# Redesigning a Small Helical Binder Against a Bacteriophage Protein

The target was a bacteriophage protein from Yersiniaceae; the sequence used may be only one of its domains. The binder was a minibinder of 80 residues.

Target sequence: MRELKPNEQINRLSGAVKDMDCLSRQALSEIVAITDLLLHWMESPECYHHIDKVADALTLISYRAQETIDNVGREAESVGCEYVDHDRERRHAAAHQYKTGRGEHA

Starting binder sequence: MRKETAIELAIEMLRELLEDYADDDDIAEMIEEAIEEIEEYYDSDDDSYVRGVISLIAMVLNIIRSGGSVEDFRRWLRRR

Computed backbone of the complex, before any changes:
């Protein structure tokens, strides 16, 4: 891949920022709406006879949120700007090292 | 979550909402049209059915909040 000119790189970055803004606002607006509906439903005592349906609704919200996290991450990756939670990665590495050490003694 | 479970839940949420708006013919018609759109996912091979059902419910609610109408919903469907 040849190097991009500075204004071409700015255009790519601007496009990615716009796409991530759109993806995020759309998904968050949808989640707010569904959550408000679920809270309204829970104002009725009848909802509590169907608590498994509330759990299913929360699962649906979780799926939509995760889909958006993935889509936003792909946009950031497309321009070399993927967010990495370094503290989380350090915690994972430490936990893995502990488990590997325990496994060697078993 | 199975596709059928997500579809049934979405329809039930909209059916509960329909009871609240049964006296508003315009909003009730919009909710029934959204249910019909959701029901089409039963026979669809579309893997994005979660996004599909959530966006339909969310748009209904957003139109209600903004004082919109079933025509706003139909316009949105055509652009979808």
């Amino acid at each position: 891949m040849r190097e991009l000119k500075p204004n071409e790189q700015i255009n790519r970055l601007s496009g990615a920022v716009k796409d991530m803004d759109c993806l995020s606002r759309q998904a968050l607006s949808e989640i707010v709406a569904i959550t408000d509906l679920l809270l309204h439903w829970m104002e009725s005592p009848e909802c509590y006879h169907h608590i498994d349906k509330v759990a299913d609704a929360l699962t649906l919200i979780s799926y939509r949120a995760q889909e958006t996290i993935d889509n936003v991450g792909r946009e950031a990756e497309s321009v070399g700007c993927e967010y990495v939670d370094h503290d989380r990665e350090r915690r994972h590495a430490a936990a893995h090292q502990y488990k590997t050490g325990r496994g060697e003694h078993a | 979550m199975r596709k059928e479970t997500a579809i049934e839940l979405a329809i039930e949420m909209l059916r509960e909402l329909l009871e609240d708006y049964a006296d508003d013919d315009d909003i009730a018609e919009m909710i029934e049209e959204a249910i019909e759109e959701i029901e089409e996912y039963y026979d669809s091979d579309d893997d994005s059915y979660v996004r599909g059902v959530i966006s339909l419910i969310a748009m209904v609610l957003n139109i209600i909040r903004s004082g919109g109408s079933v025509e706003d919903f139909r316009r949105w469907l055509r652009r979808r």

The site on the target was mostly helical. One stretch ran from Ser29 to Trp41 and another from Lys53 to Asn71, with Ser44, Glu46 and His50 between them. It mixed nonpolar residues (Ala33, Ile34, Leu37, Leu60) with acids (Glu30, Asp36, Asp56, Glu67) and bases (Lys53, Arg64). The binder met it with Met1 and its first and third helices.

Both the structures and the changes in binding were computed, the latter from a structure prediction model's own score for each variant's interface; nothing was measured. Each design was compared with the baseline, meaning the best design so far.

## 1. E16R and R51N

In the starting design, Glu16 on the binder's first helix lay against the target's Trp41. Arg51 on the third helix formed a salt bridge with the target's Glu67, though it also sat near the like-charged Arg64. Predicted affinity annotation (E16R and R51N): decline from the baseline, which stayed as it was. The model gave no reliable placement for either new residue. Asn51 has no charge to pair with Glu67, which may have contributed, but the two mutations were not separated.

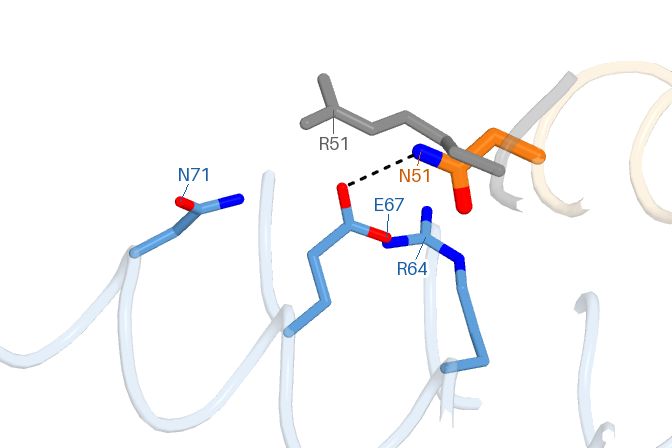
Close-up of R51N, with the old side chain in gray, the new one in orange, and the target's Arg64, Glu67 and Asn71 in blue. The close-ups each come from a single predicted structure, whose polar contacts are dashed; the description keeps to bonds found in a majority of the models.

## 2. L9N and N62Y

Leu9, on the binder's first helix, rested on the target's Asp56 and Ala57. Asn62, on the third, was only marginally in contact with Ser29 and Ala33. With L9N and N62Y together, the binder was predicted to bind the target less strongly than the baseline, which was kept. The new side chains could not be placed with confidence. Asn9 gave up a nonpolar contact with Ala57, a possible cost, but the larger Tyr62 may have mattered as well.

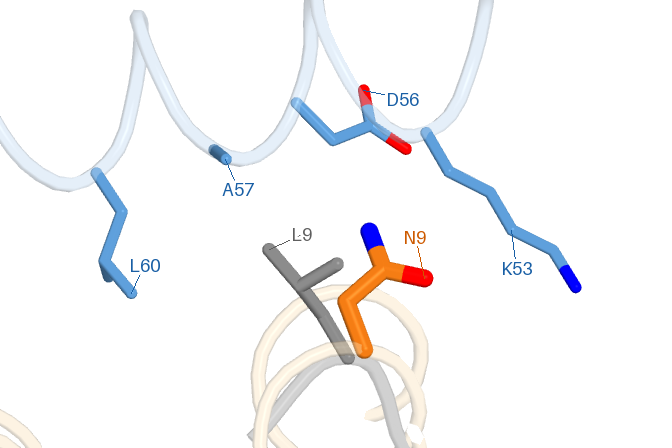
Close-up of L9N, laid onto the earlier design's pose, with the target's Lys53, Asp56, Ala57 and Leu60.

## 3. R65M

Arg65, on the binder's third helix, formed a salt bridge with the target's Asp36. In terms of predicted binding, R65M was a step backward from the baseline, so Arg65 stayed. The pose of Met65 was too uncertain to read contacts from. The likely reason is charge: methionine is neutral and cannot form a salt bridge with Asp36.

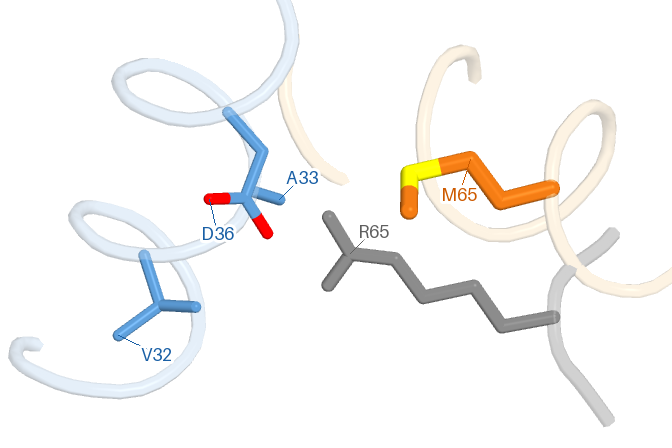
Close-up of R65M, with the target's Val32, Ala33 and Asp36.

## 4. I54S

Ile54, on the binder's third helix, touched the target's Glu30, Leu60 and Arg64. When I54S was applied, predicted binding went up by a large margin, and this design became the new baseline. Ser54 hydrogen-bonded to Glu30 and Arg64 and still lay against Glu30, while the contact with Leu60 was lost. Elsewhere, the binder's Thr5 reached Asp56, Met13 reached Leu38 and Leu17 reached Leu37. A small polar residue probably suited a spot between two charged ones better than a nonpolar one did.

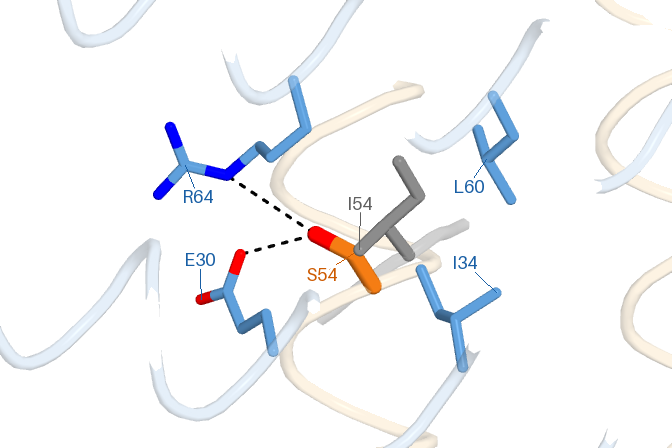
Close-up of I54S, with the target's Glu30, Ile34, Leu60 and Arg64.

## 5. S54R

The next mutation fell at the same position, where Ser54 now hydrogen-bonded to the target's Glu30 and Arg64. Predicted affinity annotation (S54R): large decline from the baseline, which was retained. No trustworthy pose emerged for Arg54. Arginine could in principle pair with Glu30, but it is much bulkier than serine and would bring a second positive charge near Arg64, either of which may explain the drop.

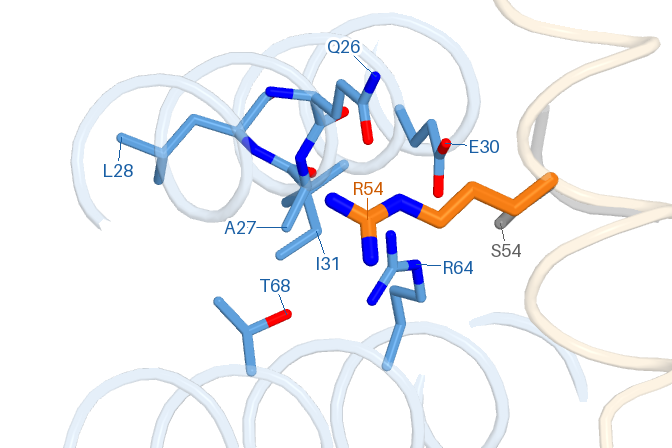
Close-up of S54R, laid onto the earlier design's pose, with target residues including Glu30, Ile31 and Arg64.

## 6. S54K and R65K

Ser54 kept its hydrogen bonds to the target's Glu30 and Arg64, and Arg65 its salt bridge with Asp36, until both were replaced by lysine. Carrying S54K and R65K, the binder was predicted to bind the target far less strongly, and the baseline did not move. Neither lysine was placed dependably. Lys54, like arginine before it, was large and positive near Arg64, which may have hurt; R65K kept the charge at its position. The pair was not tested apart here.

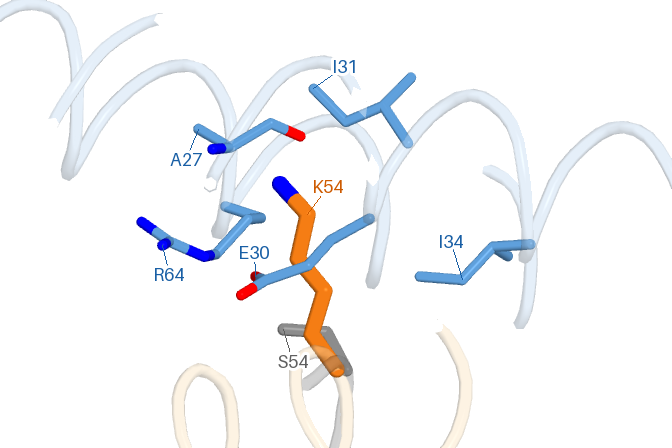
Close-up of S54K, laid onto the earlier design's pose, with target residues including Glu30, Ile34 and Arg64.

## 7. L9A and E16Q

In the baseline, Leu9 touched the target's Asp56, Ala57 and Leu60, while Glu16 sat at the edge of Trp41. In terms of predicted binding, L9A with E16Q was neither a gain nor a loss relative to the baseline, which was not replaced. Ala9 kept Asp56 and Ala57 but lost Leu60, and Gln16 settled against Trp41. The binder's Ser54 lost both hydrogen bonds but touched Arg64, and Leu14 gained Leu37 as Leu61 lost it. These gains and losses may have offset one another.

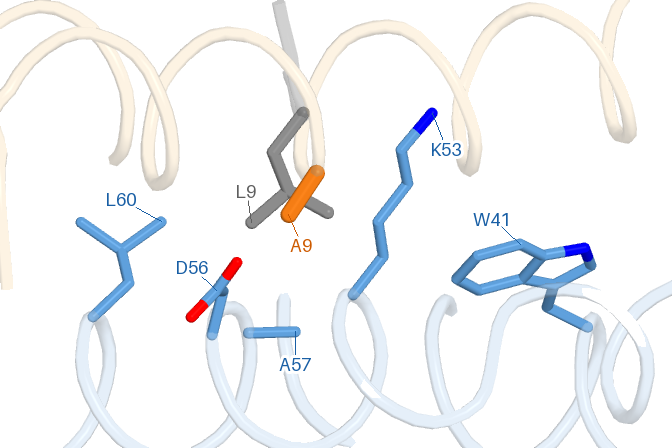
Close-up of L9A in the design that also carried E16Q, with the target's Trp41, Lys53, Asp56, Ala57 and Leu60.

## 8. L9A and L61M

L9A came up again, this time with L61M; Leu61, on the binder's third helix, lay against the target's Ala33 and Leu37. When the two were applied, predicted binding went up, and the design became the new baseline. Ala9 touched Lys53, Asp56 and Ala57. Met61 held Ala33 and Leu37 and added Asp36, perhaps because its side chain is longer and more flexible. Met1 lost Asp56, and Ser54 again traded its hydrogen bonds for contact with Arg64. L9A had made no difference alongside E16Q, which hints at L61M but does not isolate it.

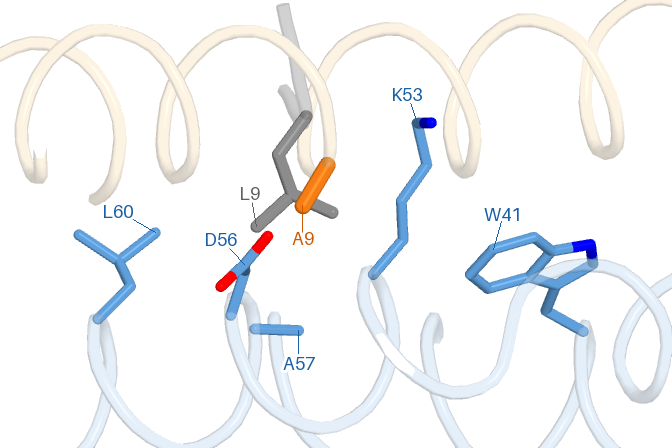
Close-up of L9A in the design that also carried L61M, with the target's Trp41, Lys53, Asp56, Ala57 and Leu60.

## 9. T5Q

Thr5, on the binder's first helix, lay against the target's Asp56. Predicted affinity annotation (T5Q): improvement over the baseline, so Gln5 was carried forward. Gln5 touched the same single residue, Asp56, and no other contact changed. The contacts therefore do not explain the gain.

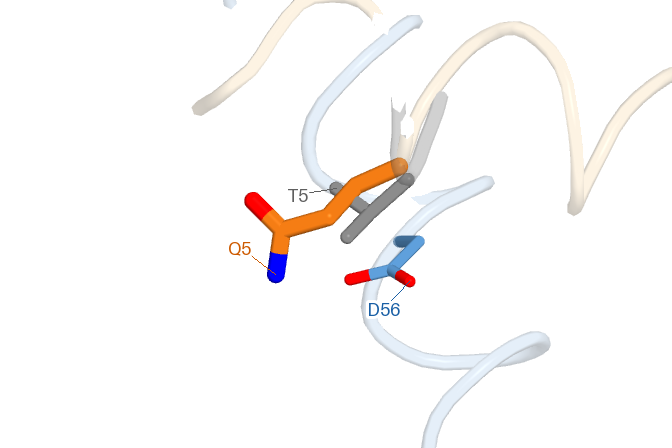
Close-up of T5Q, with the target's Asp56.

## 10. M1Q

Met1, in the loop at the start of the binder, touched the target's Asp56, Thr59, Leu60 and Tyr63, and its backbone hydrogen-bonded to Tyr63. Edited by M1Q, the binder was predicted to bind the target just as strongly, and the baseline kept Met1. Gln1 made no lasting contact, but the neighboring Arg2 hydrogen-bonded to Tyr63 and lay against it. That replacement contact may have made up for the loss.

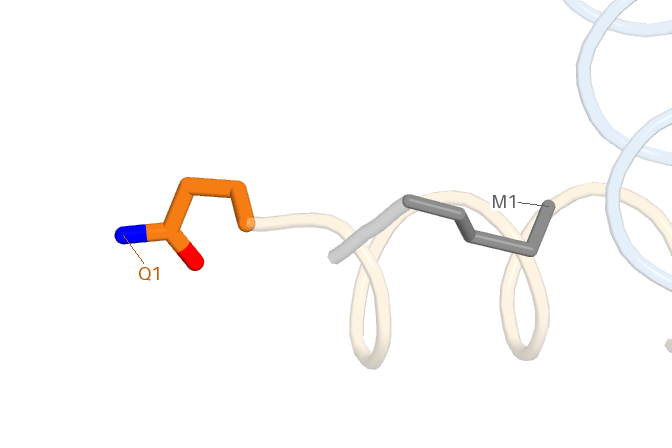
Close-up of M1Q, with the old binder laid onto the new pose and no target residue close enough to be drawn.

## 11. E12L and S54D

Glu12, on the binder's first helix, touched the target's Trp41 and Lys53 but sat near the like-charged Glu46. Ser54 touched Glu30 and Arg64. In terms of predicted binding, E12L with S54D was a large step backward from the baseline, which was kept. Leu12 held the same two contacts. Asp54 reached Glu30, Ile34 and Arg64, but placed a negative charge beside Glu30, a likely source of trouble, although the mutations came together. The binder's Val50 also lost Arg64.

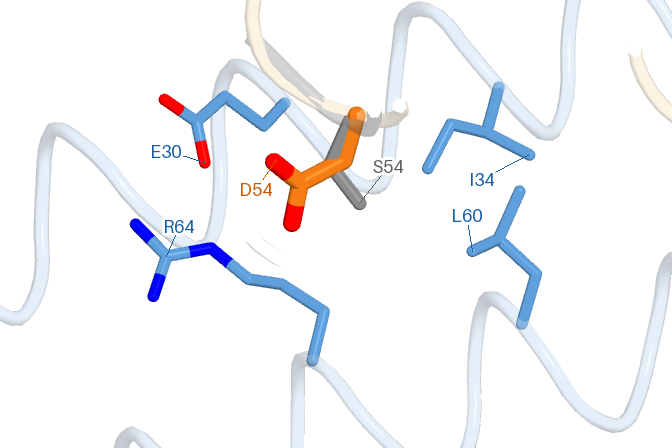
Close-up of S54D, with the target's Glu30, Ile34, Leu60 and Arg64.

## 12. Q5A and M13I

Gln5 lay against the target's Asp56, and Met13, also on the first helix, touched Leu37, Leu38, Trp41 and Ala57. When Q5A and M13I were applied, predicted binding stayed flat, and neither was adopted. Ala5 still met Asp56, while Ile13 kept only Leu37 and Trp41. Glu12 also lost Lys53, and Leu14 lost Leu37. Why so many lost contacts cost nothing is not clear from the model.

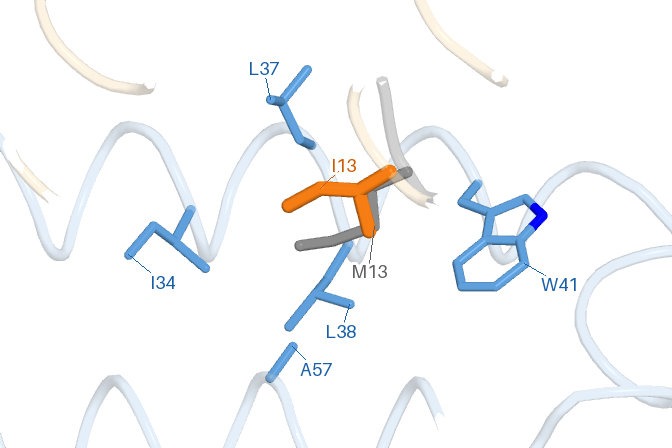
Close-up of M13I, with the target's Ile34, Leu37, Leu38, Trp41 and Ala57.

## 13. I57V

Ile57, on the binder's third helix, rested on the target's Ala33 and Ile34. Predicted affinity annotation (I57V): large decline from the baseline, which held its place. Val57 still met Ile34 but no longer Ala33. Valine is slightly smaller than isoleucine, so it may have filled this nonpolar spot less well, though the drop seems large for one lost contact.

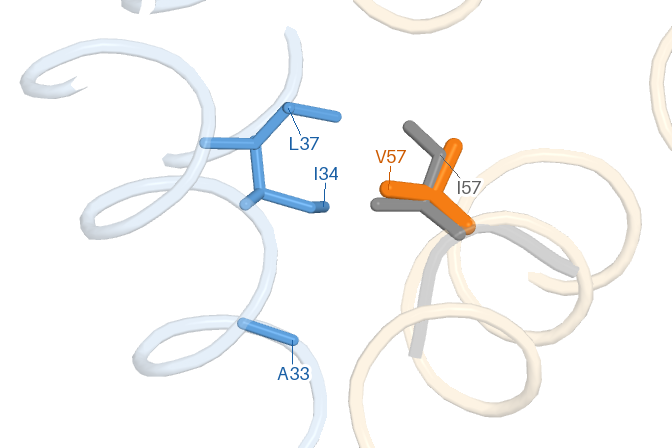
Close-up of I57V, with the target's Ala33, Ile34 and Leu37.

## 14. I11V and M59S

Ile11, on the binder's first helix, and Met59, on the third, had no steady contact with the target. With I11V and M59S, the binder was predicted to bind the target more strongly, and the design became the new baseline. Neither Val11 nor Ser59 touched the target either; the one recorded gain was Met61 meeting Asp36. Any benefit was presumably indirect, and the contacts do not show which mutation supplied it.

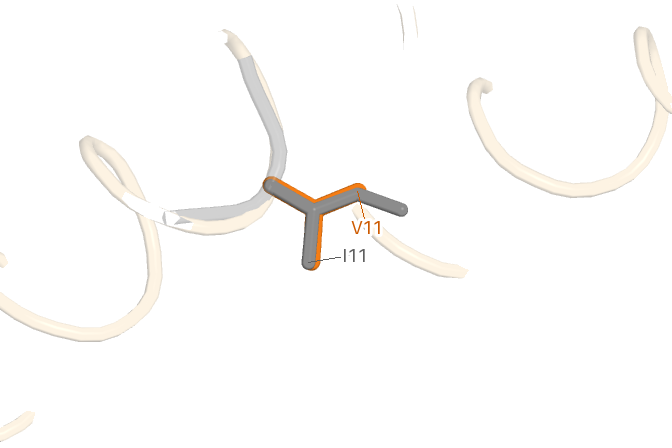
Close-up of I11V, with no target residue close enough to be drawn.

## 15. E8G and I57Y

Glu8, on the binder's first helix, sat at the fringe of the target's Lys53, and Ile57 touched Ala33 and Ile34. In terms of predicted binding, E8G with I57Y was a large step backward from the baseline, which was unchanged. Neither new residue had a dependable pose. Tyrosine is bulkier than isoleucine and carries a polar group, so it may not have fit, but E8G could have contributed.

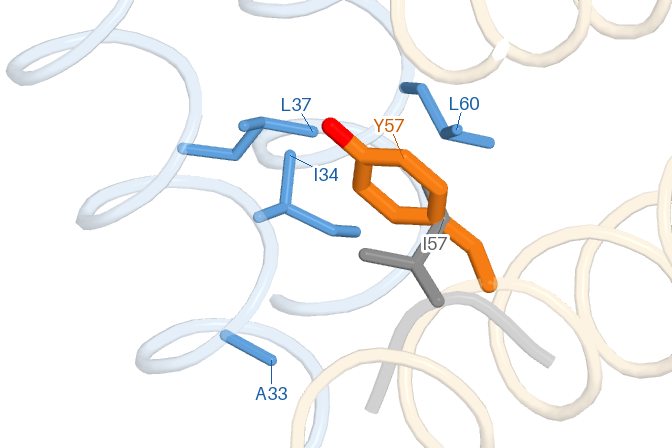
Close-up of I57Y, with the target's Ala33, Ile34, Leu37 and Leu60.

## 16. L14K

Leu14, on the binder's first helix, lay against the target's Leu37. When L14K was applied, predicted binding went down sharply, and Leu14 was kept. Lys14 could not be placed reliably. A charged side chain is a poor substitute for leucine beside another leucine, which probably accounts for the result.

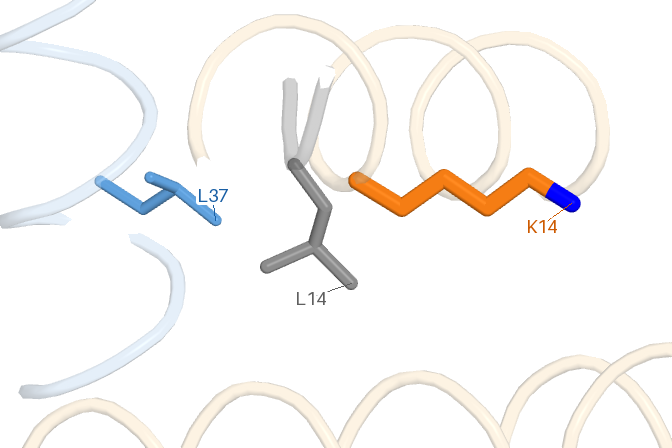
Close-up of L14K, laid onto the earlier design's pose, with the target's Leu37.

## 17. E8K and E16D

Glu8 was again at the edge of the target's Lys53, and Glu16 lay against Trp41. Predicted affinity annotation (E8K and E16D): no departure from the baseline, which remained in place. Lys8 stayed at the margin of Lys53, and Asp16 still met Trp41. With the contacts essentially preserved, a flat result is unsurprising.

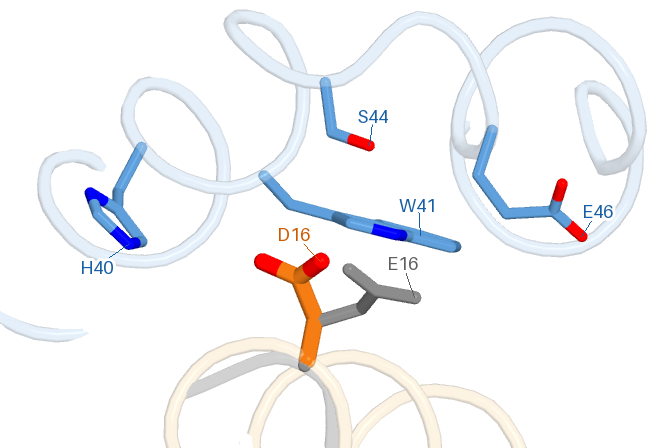
Close-up of E16D, with the target's His40, Trp41, Ser44 and Glu46.

## 18. E12L and R65K

Glu12 touched the target's Trp41 and Lys53, and Arg65 held its salt bridge with Asp36. Edited by E12L and R65K, the binder was predicted to bind the target just as strongly, and the baseline stood. Leu12 kept both contacts. Lys65 had no steady contact, while Glu8 moved onto Lys53. Lysine did preserve the positive charge near Asp36, which may have softened the loss of the salt bridge.

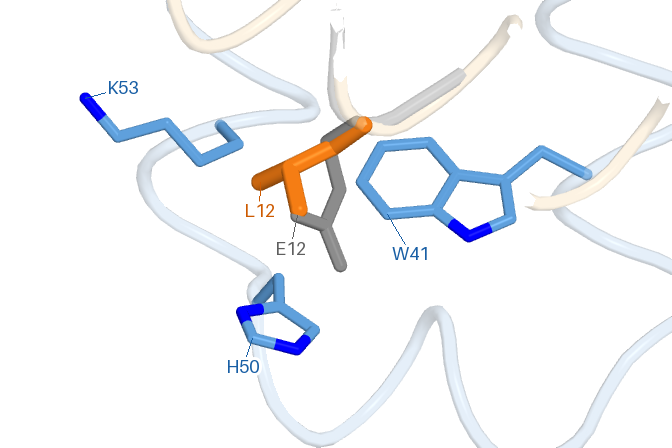
Close-up of E12L, with the target's Trp41, His50 and Lys53.

## 19. E12Q

Glu12 changed once more, this time alone, from the same contacts with the target's Trp41 and Lys53. In terms of predicted binding, E12Q was neither a gain nor a loss relative to the baseline, which was not replaced. Gln12 touched the same two residues, and the binder's Glu16 now sat near the like-charged Glu46. The contacts at position 12 seem not to depend on its charge.

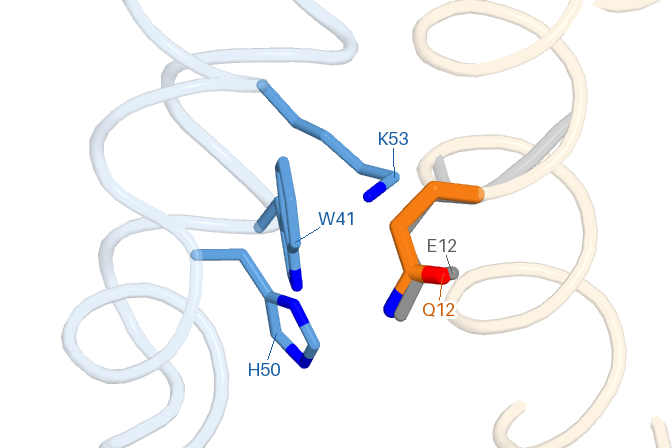
Close-up of E12Q, with the target's Trp41, His50 and Lys53.

## The best design

The overall best was design 14, which combined T5Q, L9A, I11V, I54S, M59S and L61M. Its predicted binding was far stronger than the starting design's.

Final binder sequence: MRKEQAIEAAVEMLRELLEDYADDDDIAEMIEEAIEEIEEYYDSDDDSYVRGVSSLIASVMNIIRSGGSVEDFRRWLRRR

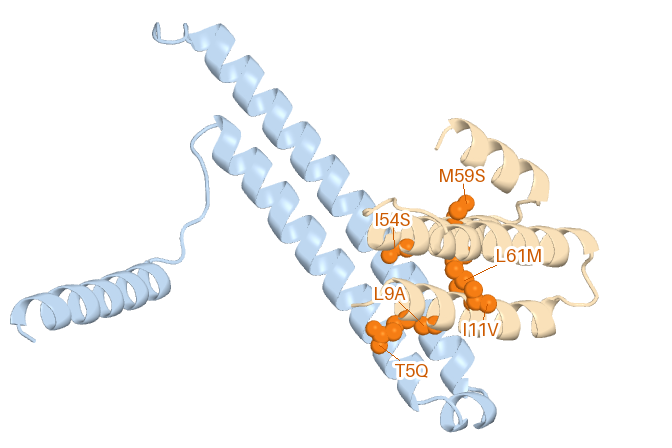
The whole final complex, with the target in pale blue, the binder in pale orange, and the side chains that differ from the start as orange spheres.

## What this target wants from a binder

The predictions favor a small, polar, uncharged residue at position 54, between the target's Glu30 and Arg64. Serine far outranked isoleucine, and arginine alone fared far worse; lysine and aspartate also did, though each came with a second mutation.

They favor nonpolar side chains where the binder's first and third helices meet Ala33, Ile34 and Leu37. Position 14 wants leucine rather than lysine. Position 57 wants isoleucine: even valine cost a great deal, and tyrosine did too, in company with E8G. Methionine at 61 looks favorable but was only tested with L9A.

Position 65 wants a positive charge facing Asp36. Methionine was worse there, while lysine was tolerated alongside E12L. Arg51, which pairs with Glu67, is prudent to keep, though R51N was never tested alone.

Other positions look forgiving. Position 12 accepted glutamine, and leucine alongside R65K; position 16 accepted glutamine or aspartate in paired designs; and Met1 could be replaced. Position 9 tolerated alanine, whereas asparagine appeared only in a weaker pair. Glutamine at 5 helped for reasons the contacts do not reveal, and alanine there, paired with M13I, cost nothing.

Above all, the predictions advise against putting charge at position 54 or in the nonpolar contact at 14, and against resizing Ile57.